Side-chain recognition between a minibinder and LrpC

The target was LrpC, a helix-turn-helix transcriptional regulator from Bacillales, and the chain used may represent only one domain of it.

Target sequence: MPKHLMNKKLFSYDFNKSEIDEINFKILQELQLEPRLTMTELGRRVGLSSPSVTERVRRLEESEVIKGYSLDLNPAALGLPIGVYIRIRPNSGKLSIIAELALSIPEVVECHRITGEDCFILKVYIPAIDQLDRILDQFLLYGSTTTTIIQSSPVTMKSLPIEEIDENVGK

The starting minibinder, 72 residues long: MIIEIIIIYFNGDKKRKVRRTVEVDEDDDTIPTPDEVPIDDPDAEYVRILIFVYDDDGNLISLDQQNRRLRR

The predicted pose of the binder on its target:
Amino acid sequence: MPKHLMNKKLFSYDFNKSEIDEINFKILQELQLEPRLTMTELGRRVGLSSPSVTERVRRLEESEVIKGYSLDLNPAALGLPIGVYIRIRPNSGKLSIIAELALSIPEVVECHRITGEDCFILKVYIPAIDQLDRILDQFLLYGSTTTTIIQSSPVTMKSLPIEEIDENVGK
Amino acid sequence: MIIEIIIIYFNGDKKRKVRRTVEVDEDDDTIPTPDEVPIDDPDAEYVRILIFVYDDDGNLISLDQQNRRLRR
Repeated sequence: MPKHLMNKKLFSYDFNKSEIDEINFKILQELQLEPRLTMTELGRRVGLSSPSVTERVRRLEESEVIKGYSLDLNPAALGLPIGVYIRIRPNSGKLSIIAELALSIPEVVECHRITGEDCFILKVYIPAIDQLDRILDQFLLYGSTTTTIIQSSPVTMKSLPIEEIDENVGK
Repeated sequence: MIIEIIIIYFNGDKKRKVRRTVEVDEDDDTIPTPDEVPIDDPDAEYVRILIFVYDDDGNLISLDQQNRRLRR
């Protein structure tokens, strides 16, 4: 374990302010599997009235335990069949401008700061491979890039393996 | 199987593109990495190397790419 990167300190989320009881964990488990459940059906599954479960979901949203809802679209079906990962090794002093550029490029659907020499990783979808240079050109002066194609995705976005918080955690 | 290698040399606002194509047998382990591609303009400021691999039907099955600075 890198001493500078204490595991628990990398994630500065305040668990005490976002207490998640047994019912809230069950709500999250059900919604991860079936996010379009009605509040009536969700309430039935977790043993609450529709108004009670609605209030709990609202609180989970307000506290950012639920950060939002999104569609899991198939890029190939939507004219974006080419997926690539681009790693960037920044030139000295270029971290902020690379992040700003990545945010500004619509084809960049994910951008992460990671450890190591290639400390940016971008996920990009394009309609044809001849569009890759246009995206790479935008980073040319700011860092070295390495690009690989996504050949397949045997695991895609799936449920987080959440479990009830042990009441002794953090004591 | 077809390997297409594109090398782009950058000097200021000017680009020079070189394209090479090699036909190889399937199961050939000789697909180069970008570091293994010879550079014929060592005075360029930057180089971009792209290596595309196509199957016999012309489908893109592999891509490897690297940008790097050549001159200080």

The site combined a helical surface, bearing I129, L132, D133, L136, D137, L140 and L141, with a strand running from S144 to I149. The binder's fourth strand paired with this target strand, while its third presented side chains to the helical surface. All structures and binding effects described here were computed, and none was measured.

Each mutant was made from, and compared with, the best design so far, called the parent. Residues cited with numbers up to 72 belong to the binder, and those with higher numbers to the target.

1. The combination of L63->F, Q65->T and N67->Q was predicted to harm binding. All three positions lay on the fourth strand. In the parent, L63 rested against target I129, L132, T147 and I149, while Q65 and N67 formed backbone hydrogen bonds with T147 and T145, respectively. The mutant could not be placed reliably on the target. Strand pairing may have been disturbed, but no single substitution could be blamed, and the parent was kept.

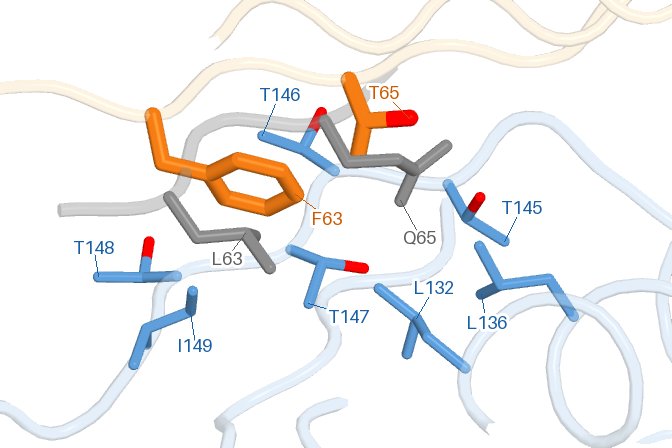
L63->F and Q65->T near target L132, L136, T147 and I149, with old side chains in gray, new ones in orange and target residues in blue. Each close-up shows one of several predicted models, with close polar atoms joined by dashes; the description keeps to bonds found in a majority of the models.

2. The L70->I mutant was thought to be about as able to bind as the parent. Neither isomer made a lasting target contact from this loop position, so moving the branch point probably mattered little. Leucine was retained.

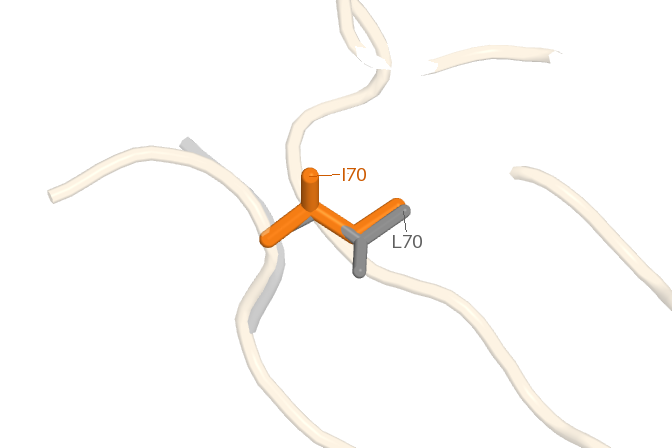
L70->I, with no target residue close enough to be drawn.

3. For N67->Q alone, binding was expected to rise. Asparagine had packed against and hydrogen-bonded to target T145. Glutamine preserved the backbone pairing there, but now hydrogen-bonded to the backbone of L136 and lay against L140. Its extra methylene group apparently let one residue engage both strand and helix. This mutant became the parent, and its success suggested that the loss in the first mutant had involved one or both of the other substitutions.

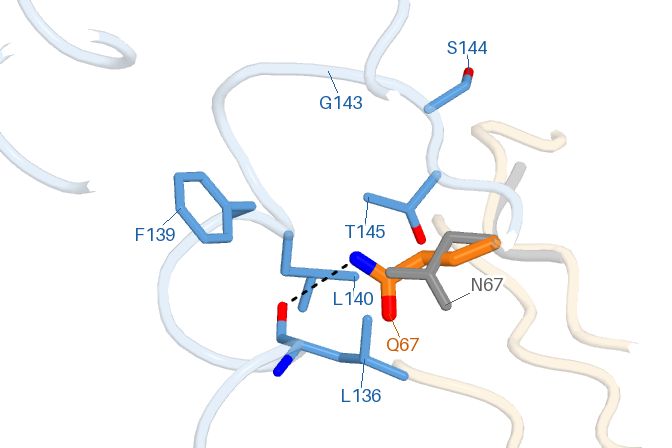
N67->Q among target L136, F139, L140 and T145.

4. With R48->K, the modelled interface bound far worse. From the third strand, arginine had formed salt bridges with target D133 and D137 while leaning on L136. The lysine mutant had no dependable binding geometry and was discarded. Since the charge was conserved, the position probably depended on the reach and broad hydrogen-bonding group of arginine.

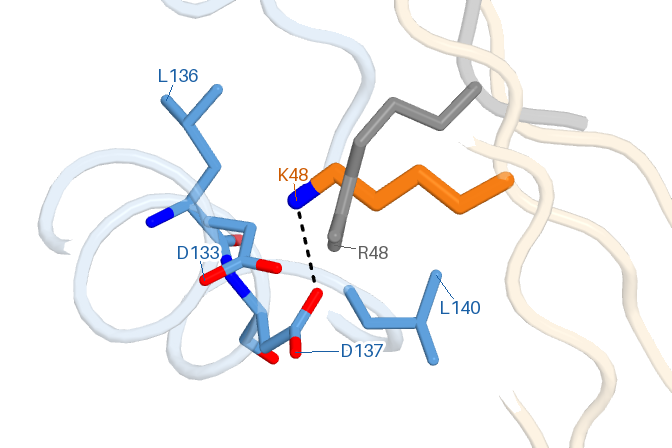
R48->K beside target D133, L136, D137 and L140.

5. Together, L50->Y, Q65->V and R68->Y were predicted to benefit binding. On the third strand, L50 had only grazed target L132 and D133, whereas tyrosine hydrogen-bonded to D133. V65 gave up the polar side-chain contacts of glutamine and its contact with L136, but kept both packing and backbone pairing at T147. Position 68 remained at the fringe, near S144. Elsewhere, L63 gained a backbone hydrogen bond with I149 but lost its packing against I129 and T147, and L60 lost its contact with I149. The tyrosine hydroxyl and valine's preference for strands may both have helped, although neither was tested alone. All three substitutions were carried forward.

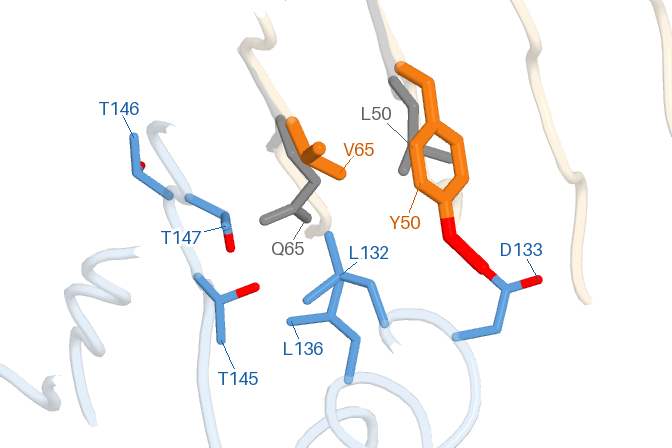
Q65->V and L50->Y near target L132, D133, L136, T145 and T147.

6. K17->R was thought to leave the binder's ability to bind essentially unchanged. This second-strand position had no persistent contact with the target as either basic residue, and the substitution was not adopted.

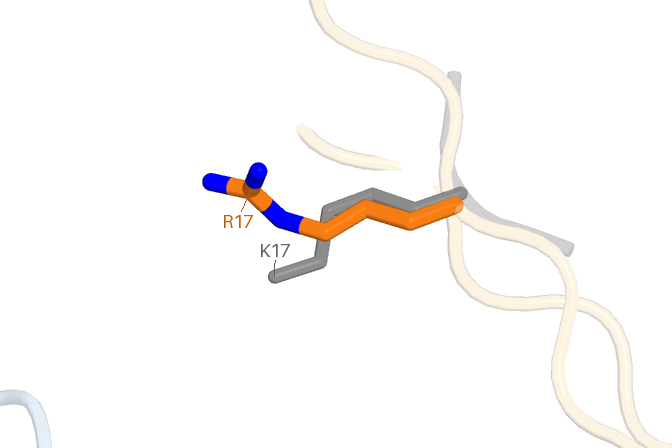
K17->R, with no target residue near enough to appear.

7. For F10->H, binding was expected to fall. Both rings reached from the first strand to target L140, so the contacts alone did not explain the loss. The smaller, more polar imidazole was plausibly a poorer partner for a leucine side chain. Phenylalanine stayed.

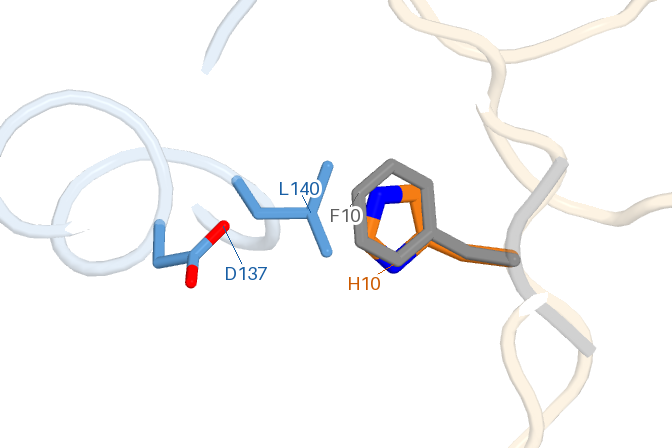
F10->H next to target D137 and L140.

8. The mutant carrying E45->D, Y50->W and V65->Q was computed to bind worse. Position 45 made no sustained target contact in either form. Tryptophan still hydrogen-bonded to target D133 and added packing against L132 and L136, while Q65 recovered its earlier contacts. R48 and L63 also gained packing, but L63 lost its backbone hydrogen bond with I149. The added side-chain contacts may have come at the expense of strand pairing, though the effects of the substitutions could not be separated. The parent was kept.

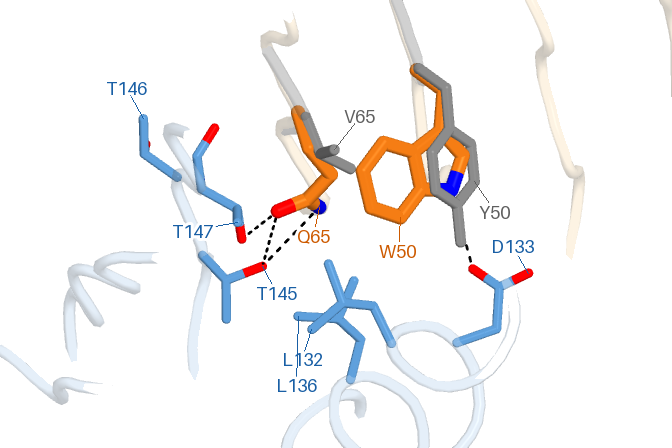
V65->Q and Y50->W with target L132, D133, L136, T145 and T147.

9. Y46->E, D64->L and Q67->L were together predicted to be very harmful to binding. In the parent, Y46 on the third strand covered target L140 and L141, D64 only skirted T147 and T148, and Q67 linked strand to helix. No trustworthy complex emerged for the mutant, which was dropped. Placing a carboxylate against leucines and removing the amide at position 67 were both plausible causes.

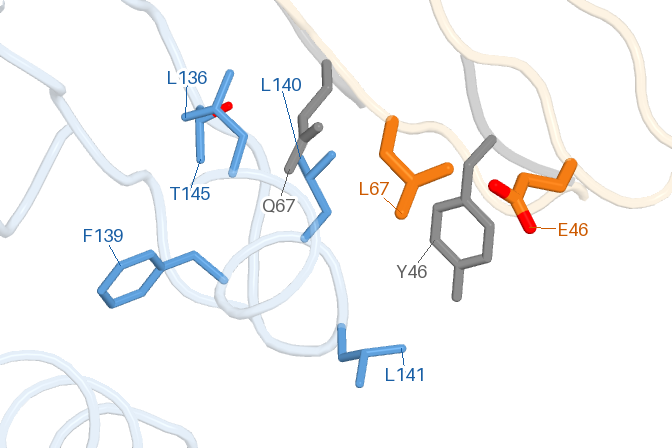
Q67->L and Y46->E near target L136, L140, L141 and T145.

10. The I8->N mutant was thought to bind about as well as the parent. Either residue at this first-strand position merely brushed target D133. The salt bridge from K15 to D137 and the backbone bond from L63 to I149 both disappeared without evident cost, which cautioned against attributing the eighth mutant's loss to that backbone bond alone. Isoleucine was retained.

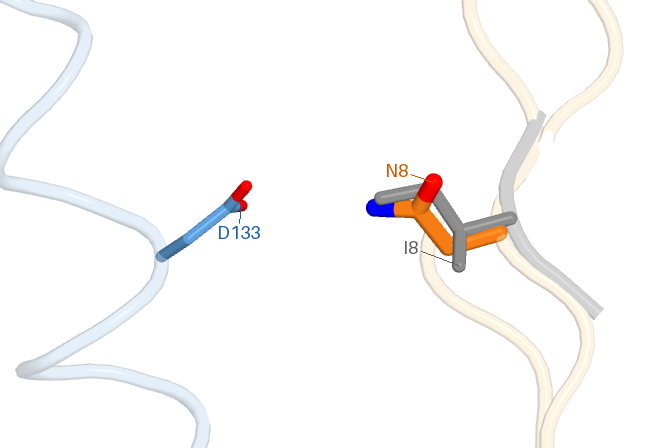
I8->N beside target D133.

11. For L60->I, binding was expected to hold. Both isomers lay against target I129 from a binder loop, suggesting that this hydrophobic contact tolerated either shape. The parent was unchanged.

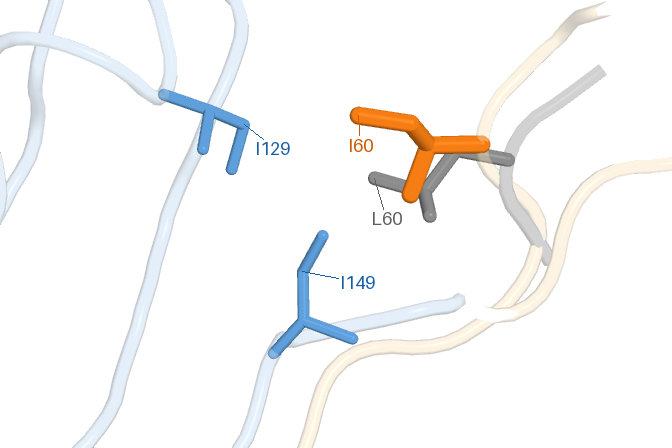
L60->I near target I129 and I149.

12. When R48->K was tried in the current parent, the modelled interface again bound far worse. Arginine had still spanned target D133 and D137, and the lysine mutant again lacked a reliable placement. The hydrogen bond that Y50 now offered to D133 evidently could not compensate, so arginine was kept.

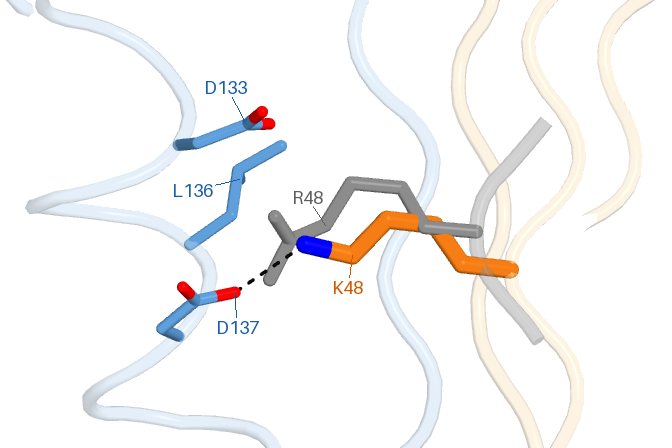
R48->K with target D133, L136 and D137.

13. Q67->Y was predicted to damage binding severely. Glutamine had fitted against target L136, L140 and T145, with a hydrogen bond to the L136 backbone. The mutant's position on the target was too uncertain to assign contacts, but a rigid aromatic ring was probably too bulky to reproduce that arrangement. It was rejected.

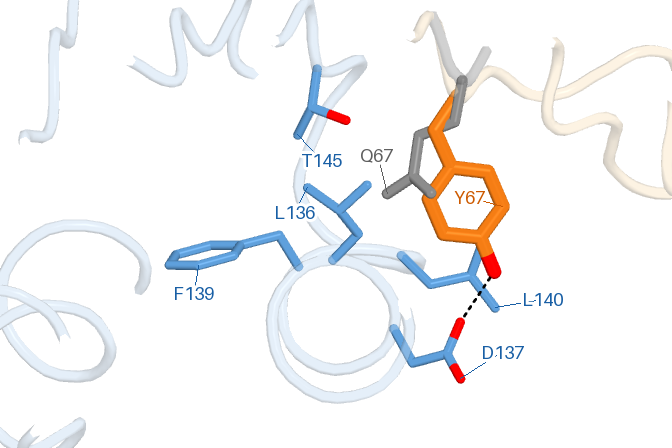
Q67->Y among target L136, D137, F139, L140 and T145.

14. The reversion Q67->N was thought to leave the binder less able to bind. Asparagine maintained backbone pairing with target T145 but lost the contacts with L136 and L140, and new packing between Y50 and D133 did not make up the difference. This mirrored the third mutant and supported the inference that the amide needed the longer side chain. Glutamine remained.

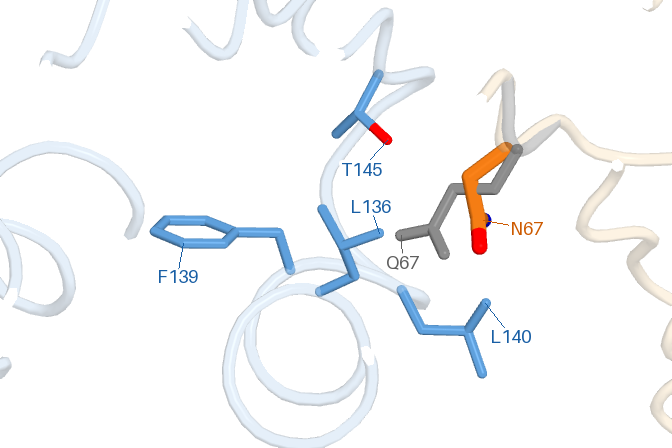
Q67->N near target L136, F139, L140 and T145.

15. For F52->I, binding was expected to rise. Both residues contacted target I129 from the third strand, and the clearer changes occurred next door. Y50 gained packing against I129 and D133 and a hydrogen bond to the D133 backbone, although binder Q66 lost its contact with T146. Removing the phenyl ring may have let the neighboring tyrosine settle closer to the helix. This mutant became the parent.

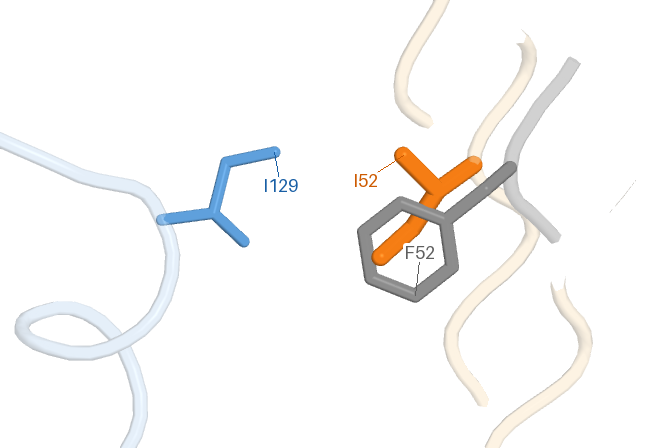
F52->I beside target I129.

16. The V65->P mutant was computed to bind far worse. Valine had paired backbone to backbone with target T147, and no credible complex was obtained with proline. Because proline lacks an amide hydrogen and fits poorly within a strand, it probably broke the pairing. Valine was kept.

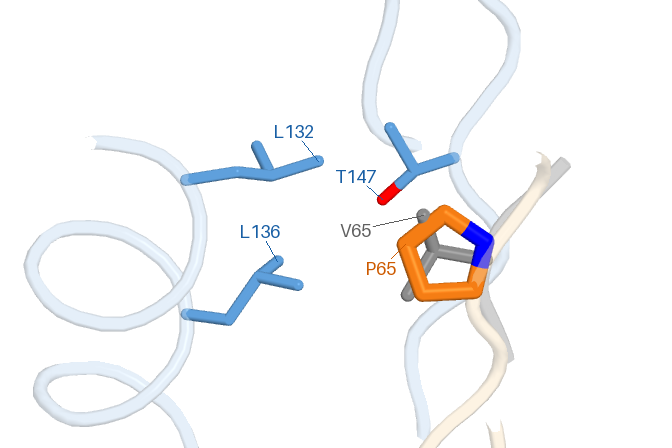
V65->P near target L132, L136 and T147.

17. D35->S, D43->E and D64->E were together predicted to be inconsequential for binding. Loop positions 35 and 43 had no stable contact with the target, and position 64 only skimmed T147 and T148 with either acid. None of these substitutions was carried forward.

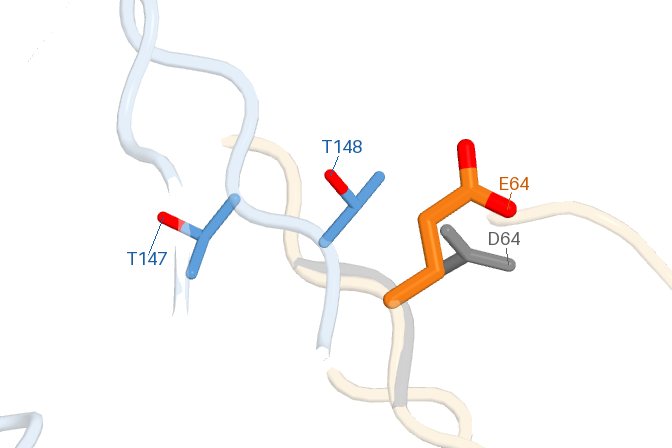
D64->E beside target T147 and T148.

18. S62->D was thought to leave binding much as it was. Although on the pairing strand, both residues made only marginal contact with target I149 and Q151, so the added charge probably stayed exposed to solvent. Serine was retained.

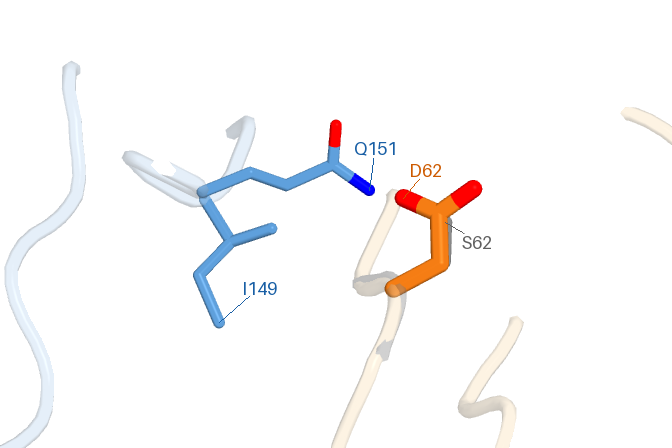
S62->D near target I149 and Q151.

The best design was the fifteenth mutant, which had accumulated L50->Y, F52->I, Q65->V, N67->Q and R68->Y. It was predicted to bind far better than the starting design, and its interface was modelled with confidence.

Final sequence: MIIEIIIIYFNGDKKRKVRRTVEVDEDDDTIPTPDEVPIDDPDAEYVRIYIIVYDDDGNLISLDVQQYRLRR

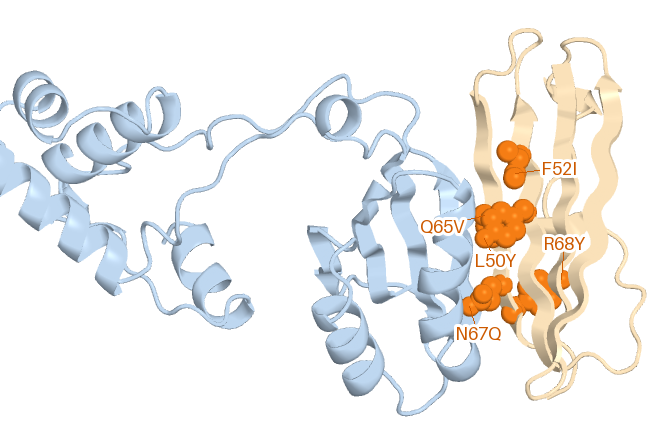
The final complex, with the target in pale blue, the binder in pale orange and side chains that differ from the start as orange spheres.

Along the target strand, the predictions favored backbone pairing of binder L63, V65 and Q67 with I149, T147 and T145, extended by a hydrogen bond from I61 to Q151. At position 67 they preferred glutamine, which was long enough to reach the helix as well. The acidic D133 and D137 were best met by arginine at 48, accompanied by a tyrosine at 50 whose individual contribution was not isolated. Hydrophobic side chains flanked this polar center, with aromatic F10 and Y46 over L140, and aliphatic I52 and either leucine or isoleucine at 60 against I129.

The predictions strongly disfavored lysine at 48, proline at 65 and tyrosine at 67, and also weighed against histidine at 10 and asparagine at 67. The substitutions tried solely at peripheral positions offered no predicted gain.